# Mutational analysis of a nanobody against a homeodomain-only protein

A largely helical site that mixes nonpolar, acidic and basic side chains poses a chemical problem: a binder must cover the nonpolar groups without stripping water from charges it cannot pair. Here the site belongs to homeodomain-only protein-like isoform X6 from Elasmobranchii, and the binder is a 120-residue nanobody.

Target sequence: MEATALEPGAMHRGTAGNCDPLATLKADQIQLLEDNFARRRQPDASSLMLISAECGLTEEATALWFKQRNAKWRQSEGFPPESTSVKD

Starting nanobody: QVQLQESGGGLVQAGGSLRLSCAASGSSLSSYVVGWYRQAPGKEREFVAGITRRGYAVYADSVKGRFTISRDNDTVYLQMNSLKPEDTAVYYCAADRYTISSDEDEPAYWGQGTQVTVSS

Structure prediction before any mutation:
Amino acid sequence: MEATALEPGAMHRGTAGNCDPLATLKADQIQLLEDNFARRRQPDASSLMLISAECGLTEEATALWFKQRNAKWRQSEGFPPESTSVKD
Amino acid sequence: QVQLQESGGGLVQAGGSLRLSCAASGSSLSSYVVGWYRQAPGKEREFVAGITRRGYAVYADSVKGRFTISRDNDTVYLQMNSLKPEDTAVYYCAADRYTISSDEDEPAYWGQGTQVTVSS
């Protein structure tokens, strides 16, 4: 839909809650994200677009989720929380 | 196993329209993310449009505003309007429970492709 009628001048979508989009994930959003993570821990660009659309999240929020989830996965496997040496 | 079948490809003049369809044999597509991809000779396969299980559509920038993806339980459609010669390619549909992988991994079910040729 067009955003012309809902363009109040502020960039940010409502701030009635916290700005953390990951704090309000529903169970089905989490399941979908986890299923995709199990399939591929680093989705490519078109996959990220599709996951974001399915979850109703921005691509930025989705990418953040995968970053945080990878860190947790690495920790559970005994790796450092973040590694710059691993590419898919 | 899901077997996908595309239809609706063909030859069309620039500015014209085509509608592609993608259907699964013996299964509904309602549990699948479905996407359209295309590959022109000498180029890599590129994403065109995708539709989530809930019907949310995503488009590559090159087709946004001209193409519309839609779905019902059994069939996914790609309406292609204002076609240009650069849209000439083999168009593939793909279905996956998760994301549609473009990698060599064992990810998605793919159709055999349908040729779309846009002449000037």

All structures and effects described here are computed predictions, not measurements. Numbering is sequential along each chain rather than by an antibody scheme. Every mutation is in the binder and is made on the current lead, initially the starting nanobody.

## 1. R53Y

R53Y replaces a CDR2 arginine whose partners are unknown, because the starting design has no reliable placement on the target. Following this mutation, the binder is predicted to bind less tightly. The variant cannot be placed either, so contacts offer no explanation.

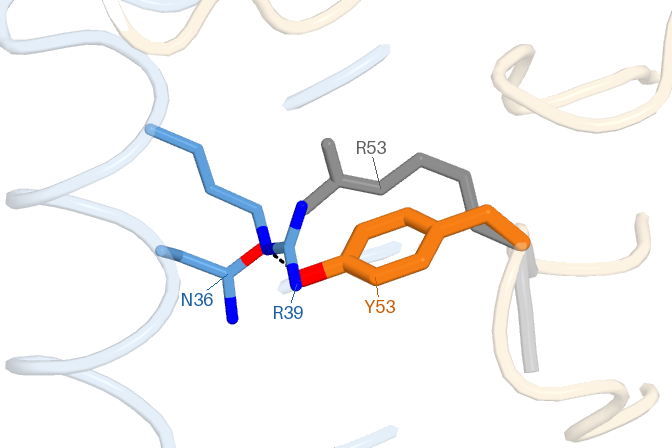
R53Y near target N36 and R39, with the old binder laid onto the new pose (old side chain gray, new orange, target residues blue). Dashes in these pictures mark polar contacts in a single prediction; only those that persist from model to model count as bonds in the text.

## 2. T52H and R54K

T52H and R54K alter two more CDR2 residues without assignable contacts. The binder with both is a weaker predicted hit than the current lead. Its position remains uncertain and the cause unclear, and the starting design stays.

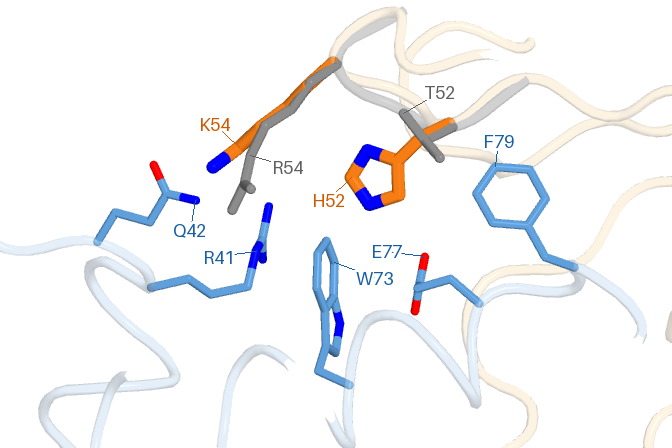
T52H and R54K with target R41, Q42, W73, E77 and F79, the old binder laid onto the new pose.

## 3. Y98K and P107V

Y98K adds a positive charge to CDR3 and P107V removes a proline, neither old residue having a known partner. Our calculations indicate that the pair strongly favors complex formation, and this variant becomes the current lead. In the pose that emerges, binder K98 forms a salt bridge with target D35 and rests against target R39, while binder V107 makes no persistent contact. Charge pairing plausibly anchors the loop, but losing the proline may also reshape it, so neither mutation can be credited alone.

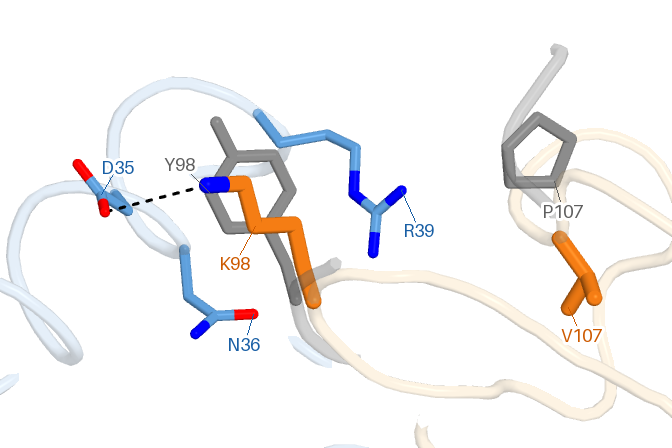
Y98K and P107V with target D35, N36 and R39.

## 4. S101N and D103Y

S101N and D103Y enlarge two CDR3 residues: the serine hydrogen-bonds to target D44, and the aspartate grazes target R40 and D44. Following these mutations, the binder is expected to bind far less tightly. The defined pose is lost, perhaps because larger side chains crowd this polar patch.

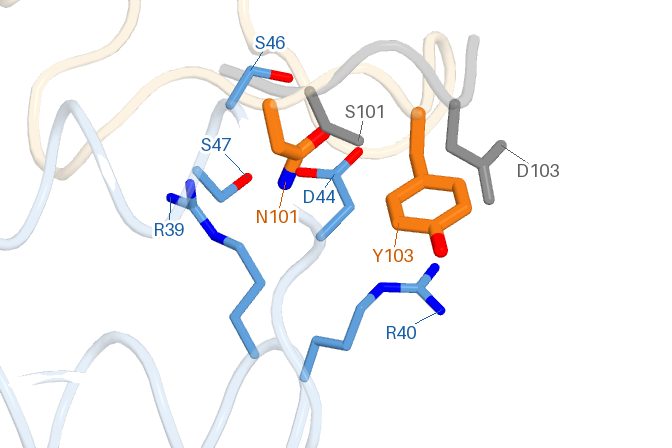
S101N and D103Y with target R39, R40, D44, S46 and S47.

## 5. R53K and S101Y

R53K changes the CDR2 arginine that now forms a salt bridge with target E54, and S101Y changes the serine bonded to target D44. The binder with both is a much weaker predicted hit than the current lead. No contacts can be trusted. Tyrosine may be too bulky, or lysine may keep the charge without matching arginine's reach and hydrogen-bond geometry.

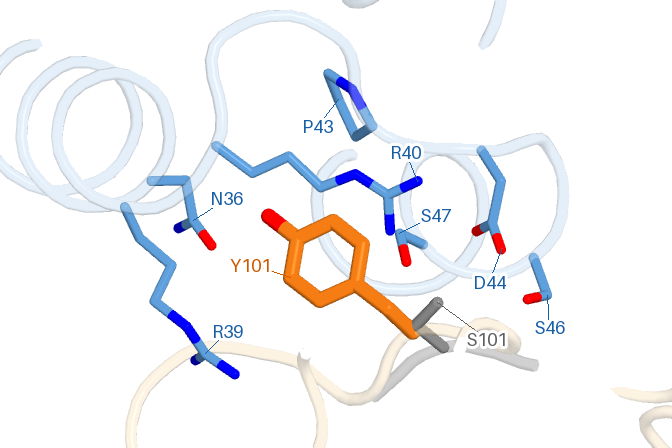
S101Y with target residues including R39, R40, D44 and S47.

## 6. K98E and S101L

In CDR3, K98E reverses the charge paired with target D35, while S101L removes the hydroxyl that meets target D44. Our calculations indicate that this combination strongly disfavors complex formation. The nanobody has no settled orientation. Repulsion between carboxylates and a nonpolar group beside an acid are both plausible causes.

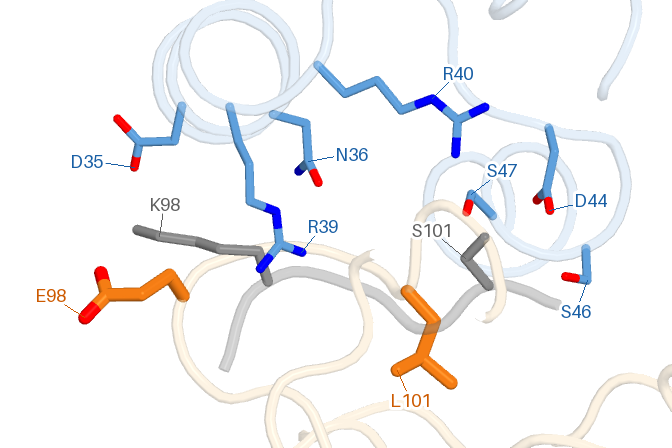
K98E and S101L with target D35, R39, R40 and D44, the variant laid onto the earlier pose.

## 7. G50D and R53T

In CDR2, G50D replaces a glycine that brushes target L50, and R53T replaces the arginine paired with target E54. Following these mutations, the binder is predicted to bind much less tightly. It cannot be positioned reliably. Burying an acid against leucine is probably costly, as is losing the salt bridge, but this step does not separate the two.

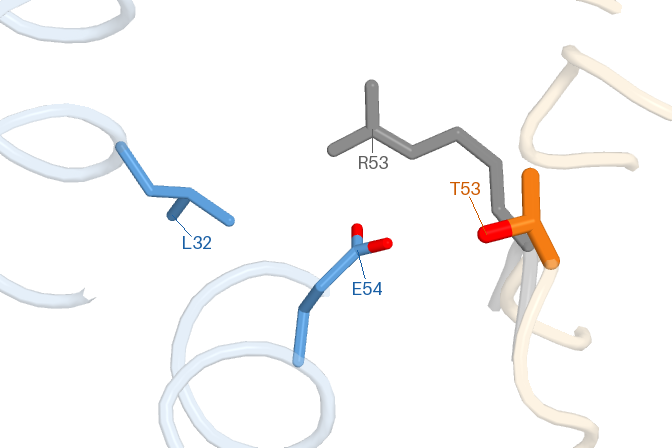
R53T with target L32 and E54, the variant laid onto the earlier pose.

## 8. R53Y

R53Y is now made on a design in which the arginine has a defined partner, target E54. The binder with this mutation alone is a far weaker predicted hit than the current lead. No dependable pose remains, which suggests that the interface relies on a charge pair that neutral tyrosine cannot supply.

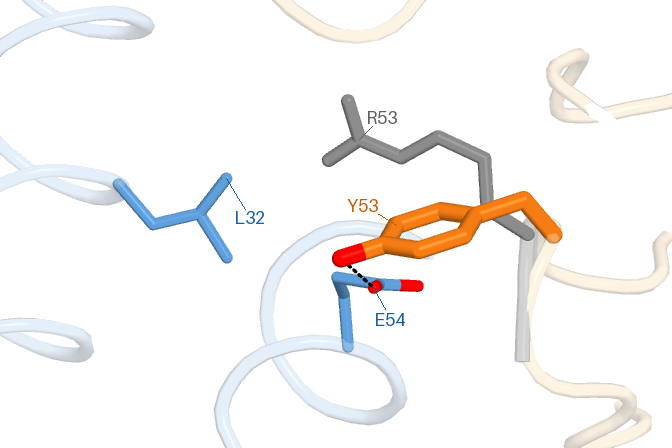
R53Y with target L32 and E54.

## 9. I100T

I100T alters a CDR3 isoleucine that lies against target L50 and hydrogen-bonds through its backbone to target S47. Our calculations indicate that the mutation greatly disfavors complex formation. The binding geometry becomes uncertain. Threonine has the same backbone groups and is also β-branched, so the likely cause is the loss of nonpolar surface against the leucine.

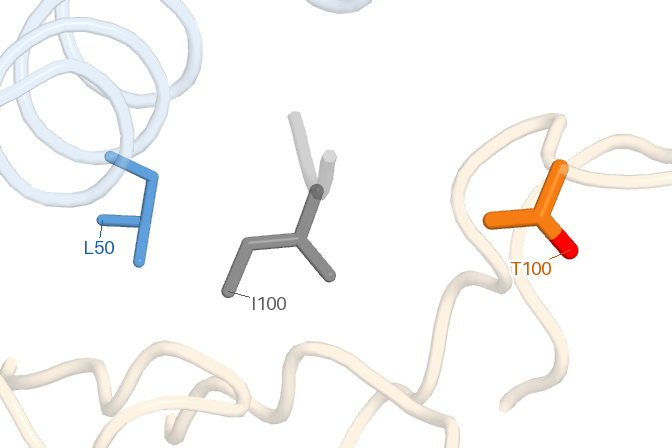
I100T with target L50, the variant laid onto the earlier pose.

## 10. K98P

K98P replaces the CDR3 lysine that engages target D35 and R39. Following this mutation, the binder is expected to bind far less tightly. No clear pose is found. Proline cannot form the salt bridge and also restricts the backbone, and either could unsettle the loop.

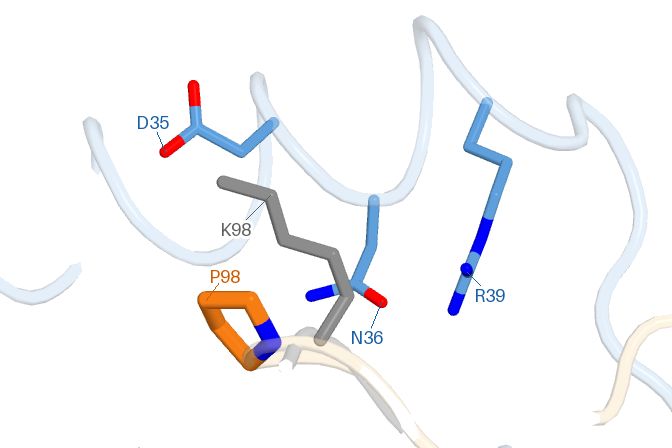
K98P with target D35, N36 and R39, the variant laid onto the earlier pose.

## 11. I100V and S102P

I100V shortens the CDR3 side chain touching target L50, and S102P replaces a serine that bonds to target D44 through both backbone and hydroxyl. The binder with both is a much weaker predicted hit than the current lead. Its contacts are unresolved. Proline lacks an amide hydrogen to donate, and valine may pack less fully, so either could be responsible.

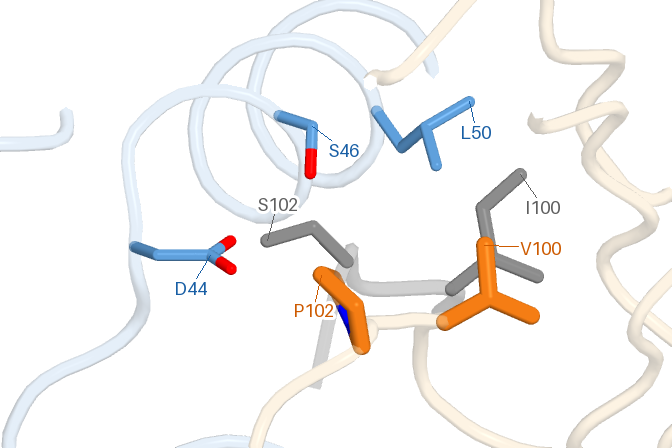
I100V and S102P with target D44, S46 and L50.

## 12. V58F and Y59F

In CDR2, V58F enlarges a valine nestled against target M49 and L50, while Y59F removes the hydroxyl from a tyrosine that skims target M49. Our calculations indicate that the pair strongly disfavors complex formation. The complex is no longer well defined. Crowding at binder position 58 is a reasonable explanation, although Y59F may contribute.

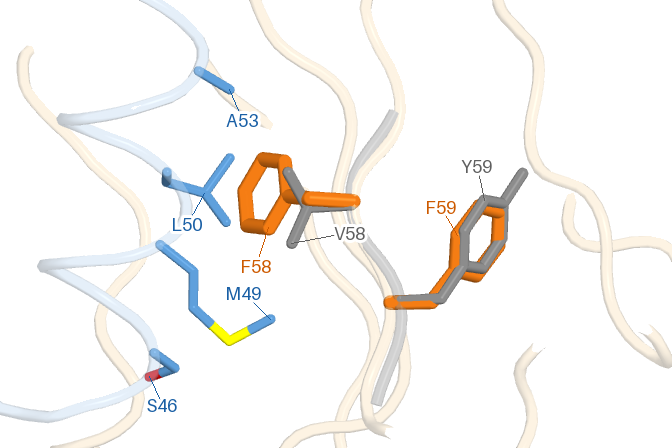
V58F and Y59F with target S46, M49, L50 and A53, the variant laid onto the earlier pose.

## 13. S102K

S102K puts a long, basic side chain in place of the CDR3 serine whose backbone and hydroxyl bond to target D44. Following this mutation, the binder is predicted to bind more tightly, and it becomes the current lead. Binder K102 keeps only the backbone bond, and binder Y56 gains a contact with target A53. The hydroxyl thus appears dispensable. Positive charge may suit the nearby aspartate, although no salt bridge is modelled.

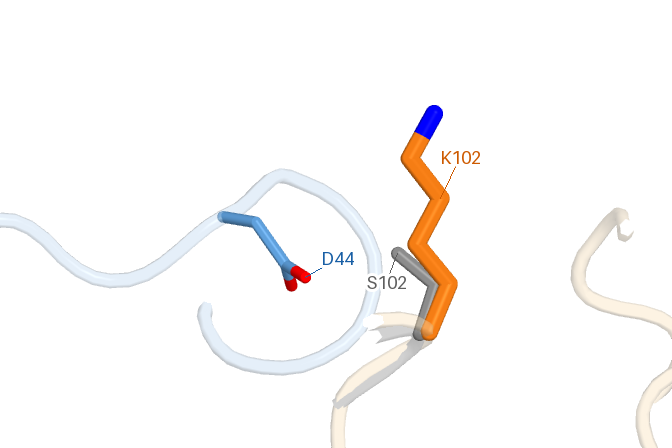
S102K with target D44.

## 14. R54G and Y56R

In CDR2, R54G removes a side chain in marginal contact with target E54, and Y56R replaces the ring resting on target A53. The binder with both is a stronger predicted hit than the current lead and takes its place. Binder G54 has no lasting contact, whereas binder R56 preserves the packing on target A53 and adds a hydrogen bond to its backbone. That bond may explain the gain, but so may the flexibility of glycine.

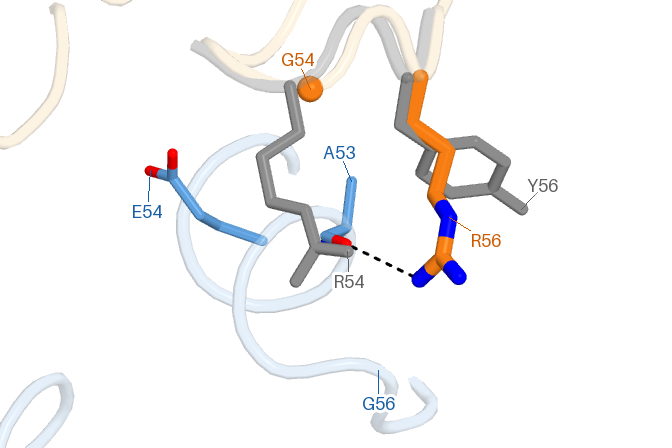
R54G and Y56R with target A53, E54 and G56.

## 15. R53Y

R53Y is made in the altered CDR2, where the arginine holds target E54 by a backbone hydrogen bond as well as the salt bridge. Our calculations indicate that the mutation heavily disfavors complex formation. The pose becomes unreliable, suggesting that the arginine at binder position 56 cannot compensate.

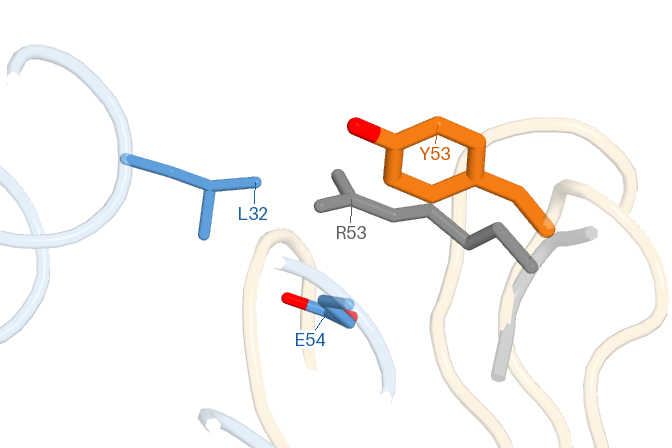
R53Y beside target L32 and E54.

## 16. R53Q

R53Q exchanges the same partner of target E54 for a neutral amide. Following this mutation, the binder is expected to bind much less tightly, and the current lead stands. No contacts can be assigned. Glutamine is flexible and can donate hydrogen bonds, so the missing properties are probably charge and reach.

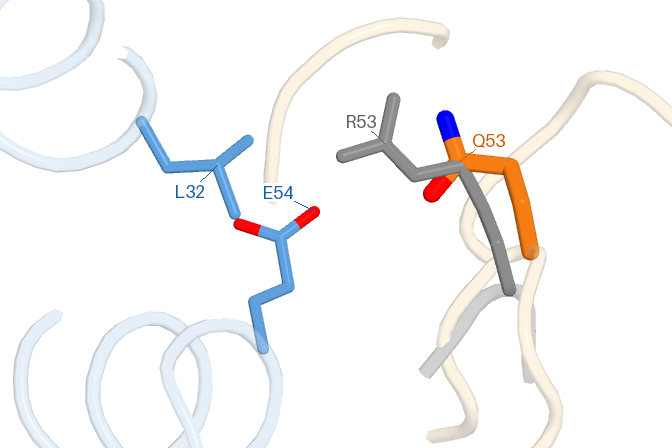
R53Q with target L32 and E54.

## What the target favors

The best design comes from step 14 and carries R54G, Y56R, Y98K, S102K and P107V. It is predicted to bind far better than the start, with moderate confidence in its interface.

Final nanobody: QVQLQESGGGLVQAGGSLRLSCAASGSSLSSYVVGWYRQAPGKEREFVAGITRGGRAVYADSVKGRFTISRDNDTVYLQMNSLKPEDTAVYYCAADRKTISKDEDEVAYWGQGTQVTVSS

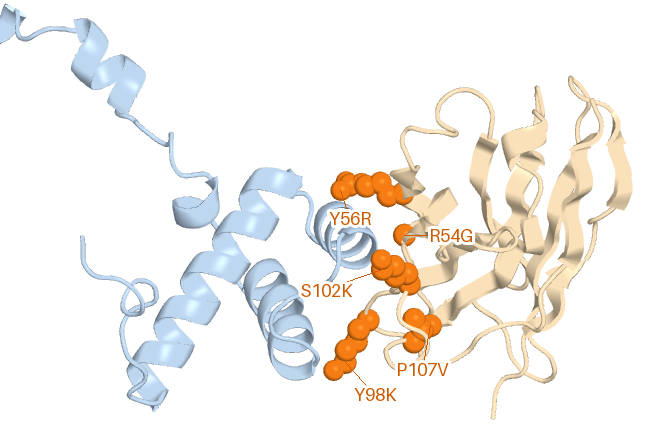
The final complex, with the target pale blue, the binder pale orange and side chains that differ from the start as orange spheres.

The predictions favor a closely fitted nonpolar center. Binder V33, F47, V58 and I100 cover target L50, with binder F47 and V58 also meeting target M49. Alongside, binder Y37 hydrogen-bonds to target S46, and binder T99 and I100 to target S47. Isoleucine is preferred over polar threonine at binder position 100.

Around this center, the predictions favor complementary charges and backbone hydrogen bonds. Arginine at binder position 53, facing target E54, is the best-supported preference. Binder R56 reaches the backbone of target A53, while the small, polar binder S101 and the backbone of binder K102 engage target D44. Binder D96 and D103 pair with target R39 and R40, respectively. Lysine is the favored residue among those tried at binder position 98, although its salt bridge with target D35 is not among the final contacts.

The predictions argue against neutralizing binder position 53, making 100 polar or placing proline at 98. With less certainty, because these mutations come in pairs, they also argue against bulk at binder positions 58, 101 and 103, acids at 50 and 98, and proline at 102.